# Side-chain changes in a minibinder against oxalate decarboxylase OxdD

The binder covered a surface of loops and neighbouring strands on archaeal oxalate decarboxylase OxdD, where glycines, prolines and aromatic rings lay among charged side chains. The target sequence may represent a single domain.

Target: MEVKVFDLKDIKVQTILGGPIKPVISNGEGGSKNQVVALGIFKPGEGLYPHFHPQSEEIYFVIKGEGTVFLGEERKPMKIKEGQVIYIPAKTPHCVTNTSKKELQIAFFLSPGLKDAGYSIANDINTLEEKIVKP

Starting 73-residue minibinder: GEKFDTYEEFKEWADKNKDRKDELIEAMGFDVDDKFQVEWALENIYLYYKYGGDGDMTAEEAFDELMEAKKDR

Co-folded model of the target and the binder:
């Protein structure tokens, strides 16, 4: 294992869980063994589909702006803003929406960093559809 | 009409305004012919409408704001 530097300008945006995500550090060859790191840069009304991670804990670090995390089937709103850190346990259904009029930036950290858990959870949409909470 | 208590009521209103709905969904980057993408786009719009600003936004204002935001860089 060697020290690596990742620059956000070199990371292409992908659509993951319906939102614009930069997958910075991924599990796999040339990546981390235990951690996944991604960045979301959301315009107003953008966000991530309702989902959960069966095995991984997740941290949201709000880098810029503000928005709302919605928890569970009832979409219980929890306002978030710059400088806040949100711990999301494994198996906790959640989604996030930029409910503000300005750009929202969130760094996402997952541990354990499973191969598809950090940015390819959208590929599990068919598996998650039965567990997606309606508003 | 300026406030809906449920997503179902909001969706009914949005479906009656199909041209505006489809325009915004496309602007958000979703395929209007994909039922799953449309449903998620509408849910995100509803959550913005319901929980955005001070909570006094009309559905029409939410659509206008989101369209304007997609034009902004």
């Amino acid at each position: 294992m060697e020290v690596k530097v990742f620059d956000l300008k070199d990371i292409k945006v992908q659509t993951i869980l319906g939102g614009p995500i930069k997958p910075v550090i991924s599990n796999g060859e040339g990546g981390s063994k235990n951690q996944v790191v991604a960045l979301g840069i959301f315009k107003p009304g953008e966000g991530l589909y309702p989902h959960f991670h069966p095995q991984s804990e997740e941290i949201y670090f709000v880098i810029k702006g503000e928005g709302t995390v919605f928890l569970g089937e009832e979409r219980k709103p929890m306002k978030i803003k710059e400088g806040q850190v949100i711990y999301i346990p494994a198996k906790t259904p959640h989604c996030v929406t930029n409910t503000s009029k300005k750009e929202l930036q969130i760094a996402f950290f997952l541990s354990p960093g499973l191969k598809d858990a950090g940015y390819s959870i959208a590929n599990d949409i068919n598996t998650l559809e039965e567990k997606i909470v309606k508003p | 009409g300026e406030k809906f208590d449920t997503y179902e009521e909001f969706k009914e209103w949005a479906d009656k305004n199909k041209d505006r709905k489809d325009e915004l969904i496309e602007a958000m980057g979703f395929d209007v012919d994909d039922k799953f993408q449309v449903e998620w786009a509408l849910e995100n719009i509803y959550l913005y409408y319901k929980y955005g600003g001070d909570g006094d936004m009309t559905a029409e204002e939410a659509f206008d704001e989101l369209m304007e935001a997609k034009k902004d860089r």

Nothing was measured in a laboratory: every structure and outcome was a computational prediction. Each round modified the current lead, the best design so far, and was compared with it. Residues belong to the binder unless assigned to the target.

## Round 1: Glu65Val + Lys70Glu + Asp72Thr

In helix 4, Glu65 and Lys70 formed salt bridges with target Lys101 and Glu46, respectively, while loop residue Asp72 grazed target Lys43. The variant's predicted grip loosened greatly, and it could not be placed reliably on the target. Removing both bridges while setting a carboxylate near target Glu46 may have been responsible, although no change was isolated.

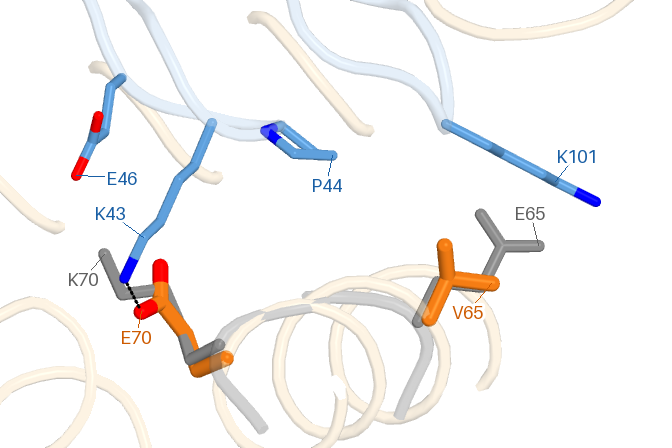
Lys70Glu and Glu65Val, with old side chains in gray, new ones in orange, and target Lys43, Pro44, Glu46 and Lys101 in blue. Dashes in these pictures mark polar contacts in a single prediction; a bond that most other predictions lack is treated as absent in the text.

## Round 2: Glu43Arg

Glu43, in helix 3, formed a salt bridge with target Arg75. Arginine was predicted to make the binder less potent at binding. The change put two positive charges close together, probably turning attraction into repulsion.

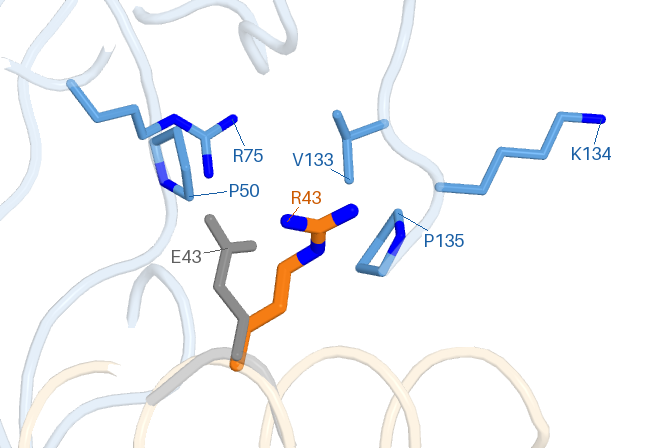
Glu43Arg with target Pro50, Arg75 and Val133.

## Round 3: Trp40Ile + Tyr48Asn + Ala69Asp

In helix 3, Trp40 lay against target Tyr49 and Pro50, and Tyr48 against target Gly45 and Thr99. Ala69, in helix 4, touched target Pro44. Computed affinity declined sharply, and no dependable binding geometry emerged. Losing two aromatic rings and pressing a charge against proline could each have contributed.

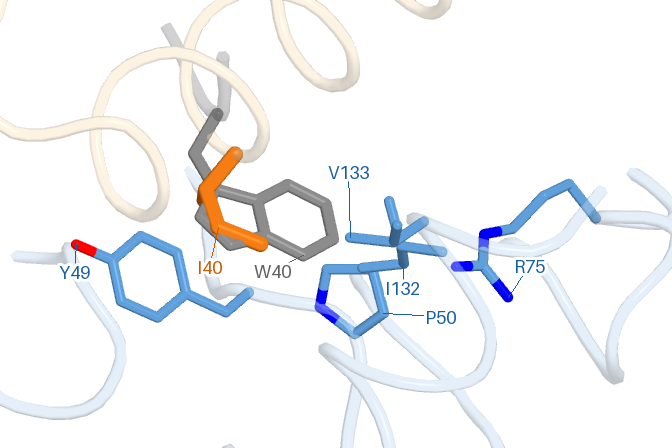
Trp40Ile with target Tyr49, Pro50 and Arg75.

## Round 4: Tyr51Met

Tyr51, in helix 3, contacted target Phe70, Pro77 and Thr99 and made a backbone hydrogen bond to target Lys79. Binding was predicted to deteriorate. Methionine touched target Thr68, Phe70 and Thr99 but lost the proline contact and hydrogen bond, suggesting that a flexible chain filled this site less well than a ring.

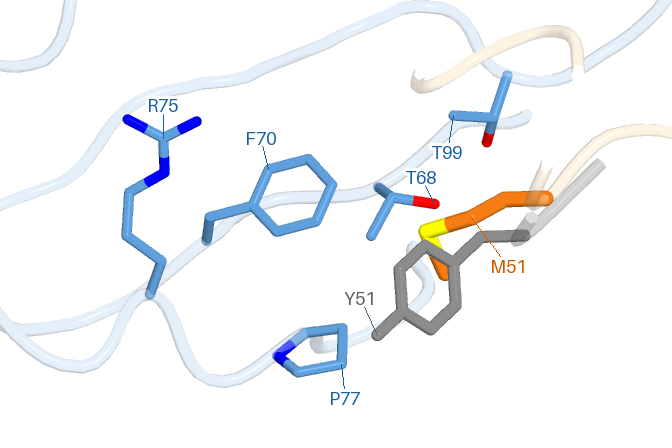
Tyr51Met with target Thr68, Phe70, Pro77 and Thr99.

## Round 5: Trp40Tyr

Tyrosine replaced the tryptophan resting on target Tyr49 and Pro50. What followed was a predicted impairment of binding. Tyr40 hydrogen-bonded to the backbone of target Gly47, Leu48 and Tyr49 and leaned against the latter two. These bonds may not have repaid the cost of burying polar groups and losing the broader ring.

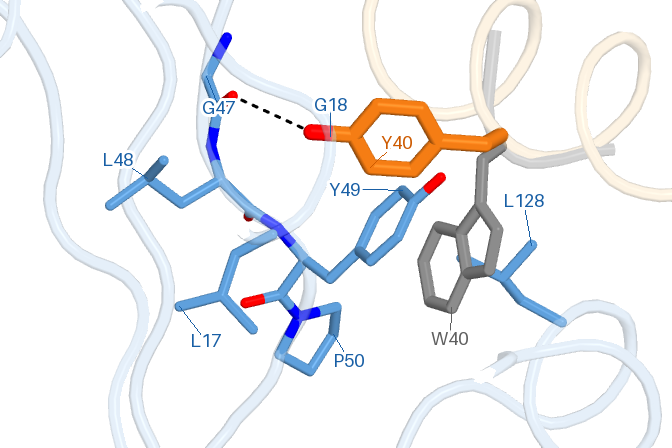
Trp40Tyr with target Gly47, Leu48, Tyr49 and Pro50.

## Round 6: Leu47Lys + Lys70Gln

Leu47, in helix 3, touched target Phe70, and Lys70 paired with target Glu46. The modelled grip tightened, and this variant replaced the starting design as the current lead.

Lys47 lay against target Phe70 and Thr97, plausibly through its long hydrocarbon stem, while Gln70 only brushed target Pro44. The binder shifted, bringing Met28, Tyr48 and Glu65 against target Gly45, Ser100 and Lys101, respectively, and breaking the bridge from Glu43 to target Arg75. The new seating may have outweighed the lost salt bridges, but neither change could be credited alone.

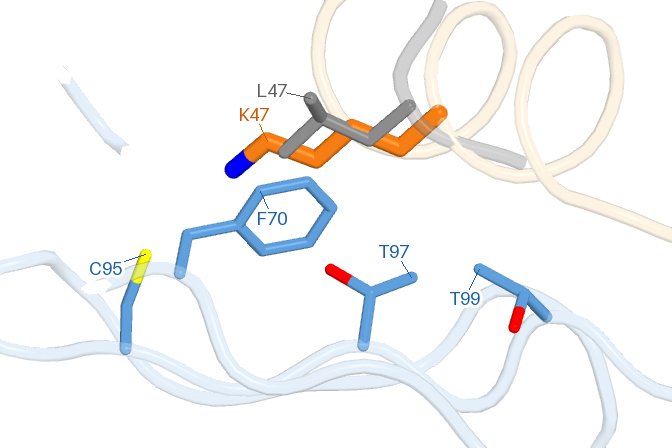
Leu47Lys with target Phe70, Cys95, Thr97 and Thr99.

## Round 7: Trp40His

Trp40 now rested on target Gly47, Leu48 and Tyr49. Histidine was predicted to render the binder more potent at binding and was carried forward. It hydrogen-bonded to the backbone of target Gly18 and Gly47 and fitted against target Gly18, Leu48 and Tyr49, while Tyr48 regained target Gly45. A compact polar ring may have suited the space between these two target loops. Tyrosine, tried before the shift, had bonded to only one.

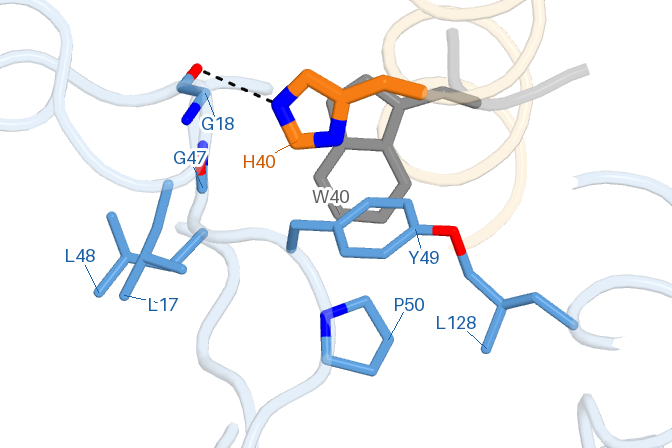
Trp40His with target Gly18, Gly47, Leu48 and Tyr49.

## Round 8: Phe36Val + Glu65Lys + Leu66Tyr

Phe36, in helix 3, touched target Tyr49. In helix 4, Glu65 paired with target Lys101 and Leu66 covered target Pro44. Computed affinity declined steeply. Val36 kept its contact, but Lys65 faced the like charge of target Lys101, and Tyr66 left the proline for target Gly45, hydrogen-bonding to its backbone. Repulsion and altered packing were both plausible causes.

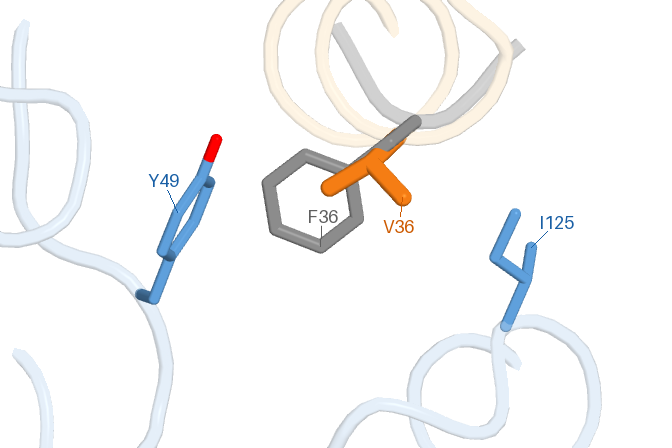
Phe36Val with target Tyr49 and Ile125.

## Round 9: Gly53Glu

Loop residue Gly53 scarcely reached target Lys79 and Thr99. Predicted binding persisted essentially unchanged, and the current lead was retained. Glu53 met target Ser100 and Lys101 and hydrogen-bonded to the latter's backbone, but repulsion from nearby target Glu66 may have cancelled the benefit.

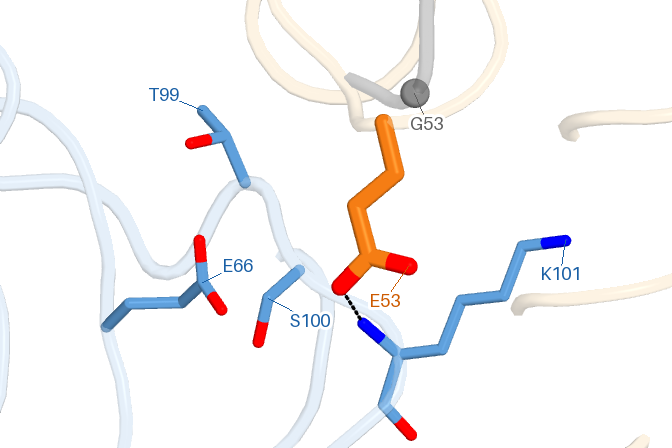
Gly53Glu with target Glu66, Thr99, Ser100 and Lys101.

## Round 10: Arg20Leu + Ala41Val + Gly53Glu

The change at the lightly contacting Gly53 was combined with changes at Arg20 (helix 2) and Ala41 (helix 3), neither in steady contact with the target. The predicted result was enhanced binding, and all three were carried forward.

Glu53 behaved as before, and Leu20 and Val41 stayed off the interface. Elsewhere, Asn44 reached target Gly47, Leu66 added target Gly45, and Gln70 hydrogen-bonded to target Glu46, while Arg73 left target Lys43 and Glu46. Because Gly53Glu alone had been neutral, the gain probably required one or both hydrophobic changes, perhaps through adjusted packing within the binder.

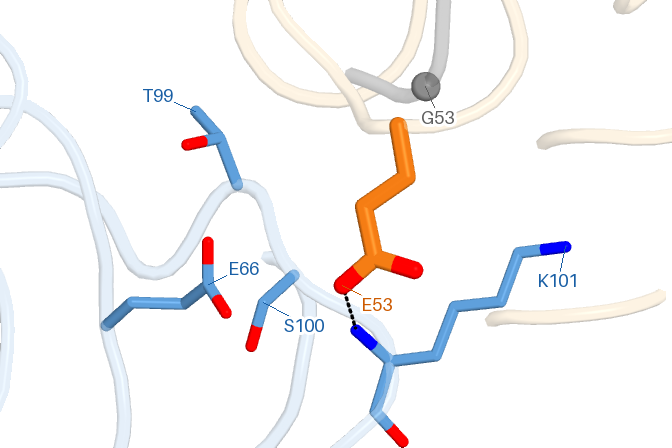
Gly53Glu beside target Glu66, Ser100 and Lys101.

## Round 11: Phe4Tyr

Phe4 lay in a loop without lasting target contact. The predicted grip neither tightened nor loosened appreciably, and the change was not kept. Tyr4 also stayed clear, presumably leaving its hydroxyl without a target partner.

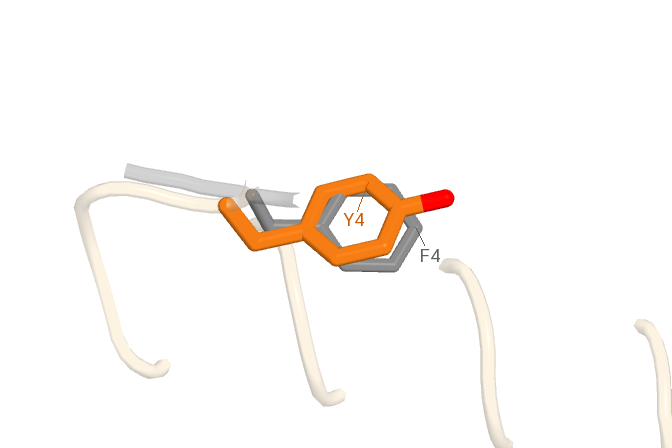
Phe4Tyr, with no target residue close enough to draw.

## Round 12: Val32Pro

Val32 was another loop residue off the interface. Proline left the binder about equally potent in predicted binding and was not adopted. It made no stable target contact, although Met28 picked up target Gly45. The loop apparently tolerated a more rigid residue.

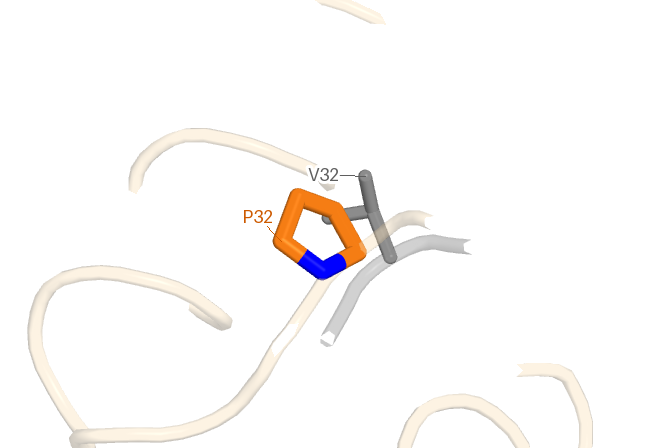
Val32Pro, with no target residue within drawing range.

## Round 13: Tyr51Met

In the current lead, Tyr51 lay against target Phe70 and Pro77, with a backbone hydrogen bond to target Lys79. Computed affinity declined. Met51 kept that bond and touched target Pro77 and Thr99, but lost target Phe70, and Asn44 and Glu53 also lost contacts. In neither background did methionine span both target rings, which may explain the preference for tyrosine.

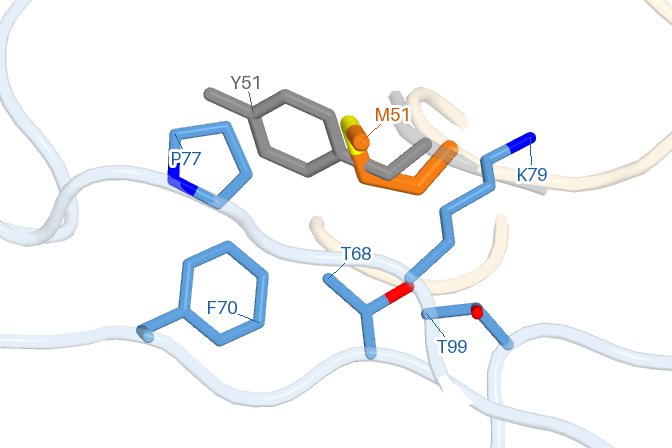
Tyr51Met with target Phe70, Pro77, Lys79 and Thr99.

## Round 14: Ala27Leu + Asp31Ser + Met67Ala

Ala27 (helix 2), Asp31 (a loop) and Met67 (helix 4) had no persistent target partners. Binding was expected to remain much the same, and the current lead stood. The replacements also stayed off the interface. Met28 gained target Gly45 while Glu65 lost its salt bridge to target Lys101, suggesting that this bridge was dispensable.

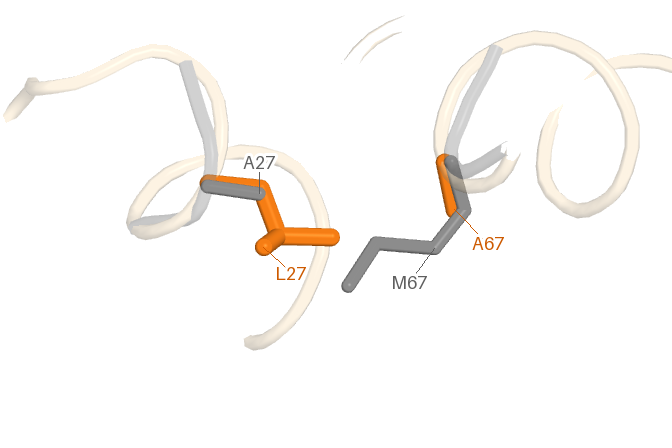
Ala27Leu and Met67Ala, with no target residue near enough to show.

## Round 15: Leu66Phe

Phenylalanine replaced the leucine seated on target Pro44 and Gly45. A large impairment of predicted binding followed. Phe66 retained only the glycine contact, and Ala69 also lost target Pro44, although Tyr48 gained it. Asn44 left target Gly47, and Glu53 lost its hydrogen bond. The ring was probably too bulky for this close approach, consistent with Tyr66 also leaving the proline.

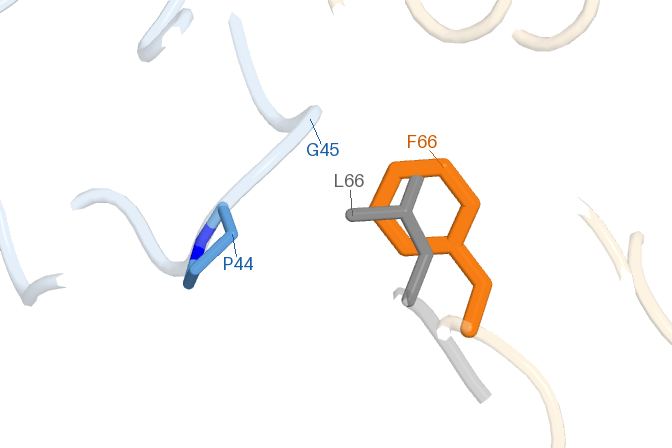
Leu66Phe with target Pro44 and Gly45.

## Round 16: Val32Pro + Asp72Asn

Of these loop residues, only Asp72 touched the target, glancing off its Lys43. The modelled grip stayed about the same, and neither change was kept. Neither new residue engaged the target, and Arg73 approached the like charge of target Lys43 without evident cost, suggesting that the binder's tail mattered little.

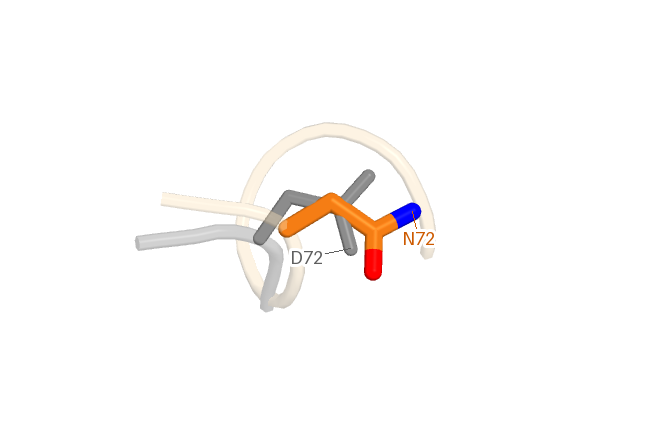
Asp72Asn, with no target residue close enough to draw.

## Round 17: Glu12Ala

Glu12, in helix 1, had no steady target partner. Alanine was predicted to leave binding about equally potent and was not retained. It likewise made no contact, so the lost charge probably contributed little to recognition.

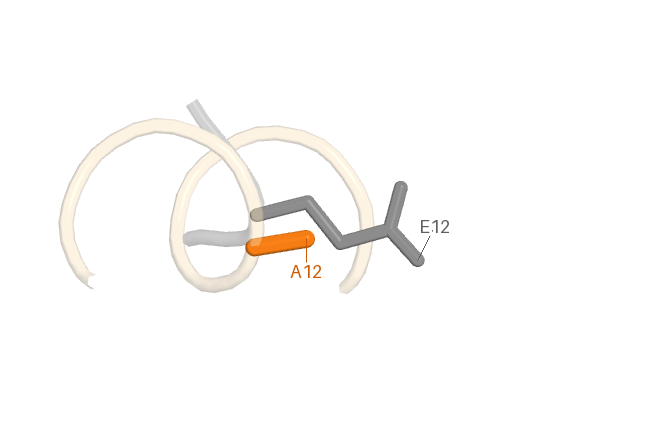
Glu12Ala, with no target residue within drawing range.

## Round 18: Glu53Tyr

Glu53 sat near target Glu66, touched target Ser100 and Lys101, and hydrogen-bonded to the latter's backbone. Computed affinity declined. Tyr53 removed the like-charge pairing but made no lasting target contact. Since glycine had earlier matched glutamate, lost contacts may not be the whole explanation, and the ring may have fitted this loop poorly.

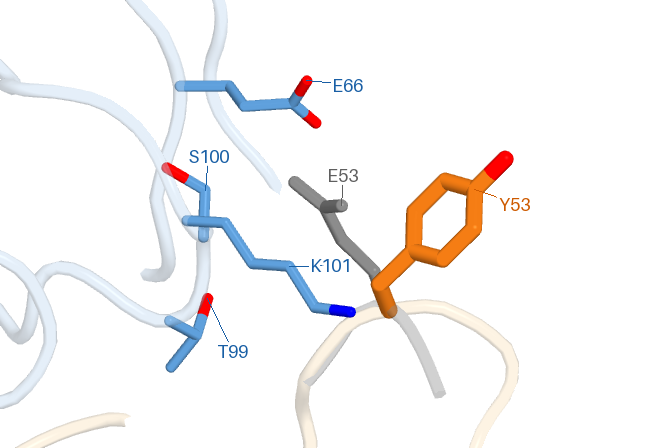
Glu53Tyr with target Glu66, Ser100 and Lys101.

## Round 19: His40Ile + Tyr48Asp + Gln70His

His40 touched target Gly18, Leu48 and Tyr49, hydrogen-bonding to the glycine backbone. Tyr48 rested on target Gly45 and Thr99, and Gln70 hydrogen-bonded to target Glu46. Binding was predicted to deteriorate severely, and no reliable arrangement of the complex was found. Isoleucine cannot form side-chain hydrogen bonds, and aspartate is costly to bury, but their separate effects were unresolved.

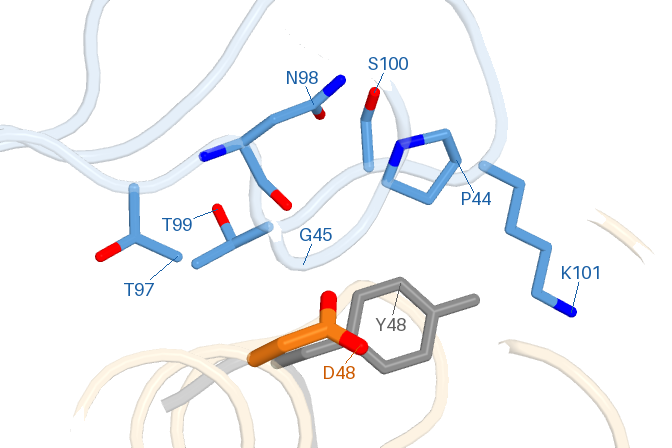
Tyr48Asp with target Pro44, Gly45, Thr99 and Ser100.

## The resulting design and the target's preferences

The best design came from round 10 and carried Arg20Leu + Trp40His + Ala41Val + Leu47Lys + Gly53Glu + Lys70Gln. Its predicted binding was far better than that of the starting design, and its interface was modelled with confidence.

Final sequence: GEKFDTYEEFKEWADKNKDLKDELIEAMGFDVDDKFQVEHVLENIYKYYKYGEDGDMTAEEAFDELMEAQKDR

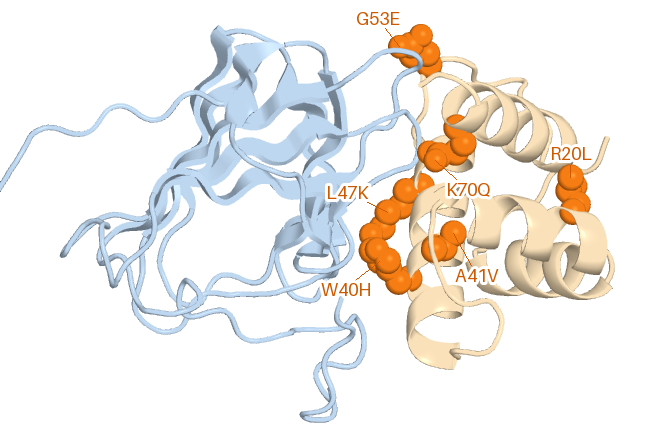
The whole final complex, with the target in pale blue, the binder in pale orange, and side chains differing from the start as orange spheres.

The predictions favored an interface carried by helix 3, with a compact, hydrogen-bonding histidine at position 40 and a tyrosine at 51 spanning target Phe70 and Pro77. Lys47 against target Phe70 and Thr97, Tyr48 over target Gly45 and Thr99, and Phe36 on target Tyr49 and Val133 belonged to the favored arrangement, although these positions were changed only in combinations. Asn44, hydrogen-bonded to target Thr97, and loop residue Phe30, against target Thr15 and Gly18, were never varied.

On helix 4, the favored design placed modest aliphatic side chains, Leu66 and Ala69, on target Pro44, flanked by Glu65 and Gln70 as polar partners for target Lys101 and Glu46. Loop position 53 accepted glycine or glutamate. Changes away from the interface were generally neutral, apart from the combination containing Leu20 and Val41.

The predictions disfavored aromatic bulk at 66, tyrosine at 53, methionine at 51, tyrosine at 40 in the starting design, and combinations replacing the rings at both 40 and 48. They also disfavored a positive charge facing target Arg75 and possibly one facing target Lys101. Overall, they appeared to reward a close fit to the target's loops more than the preservation of any single salt bridge.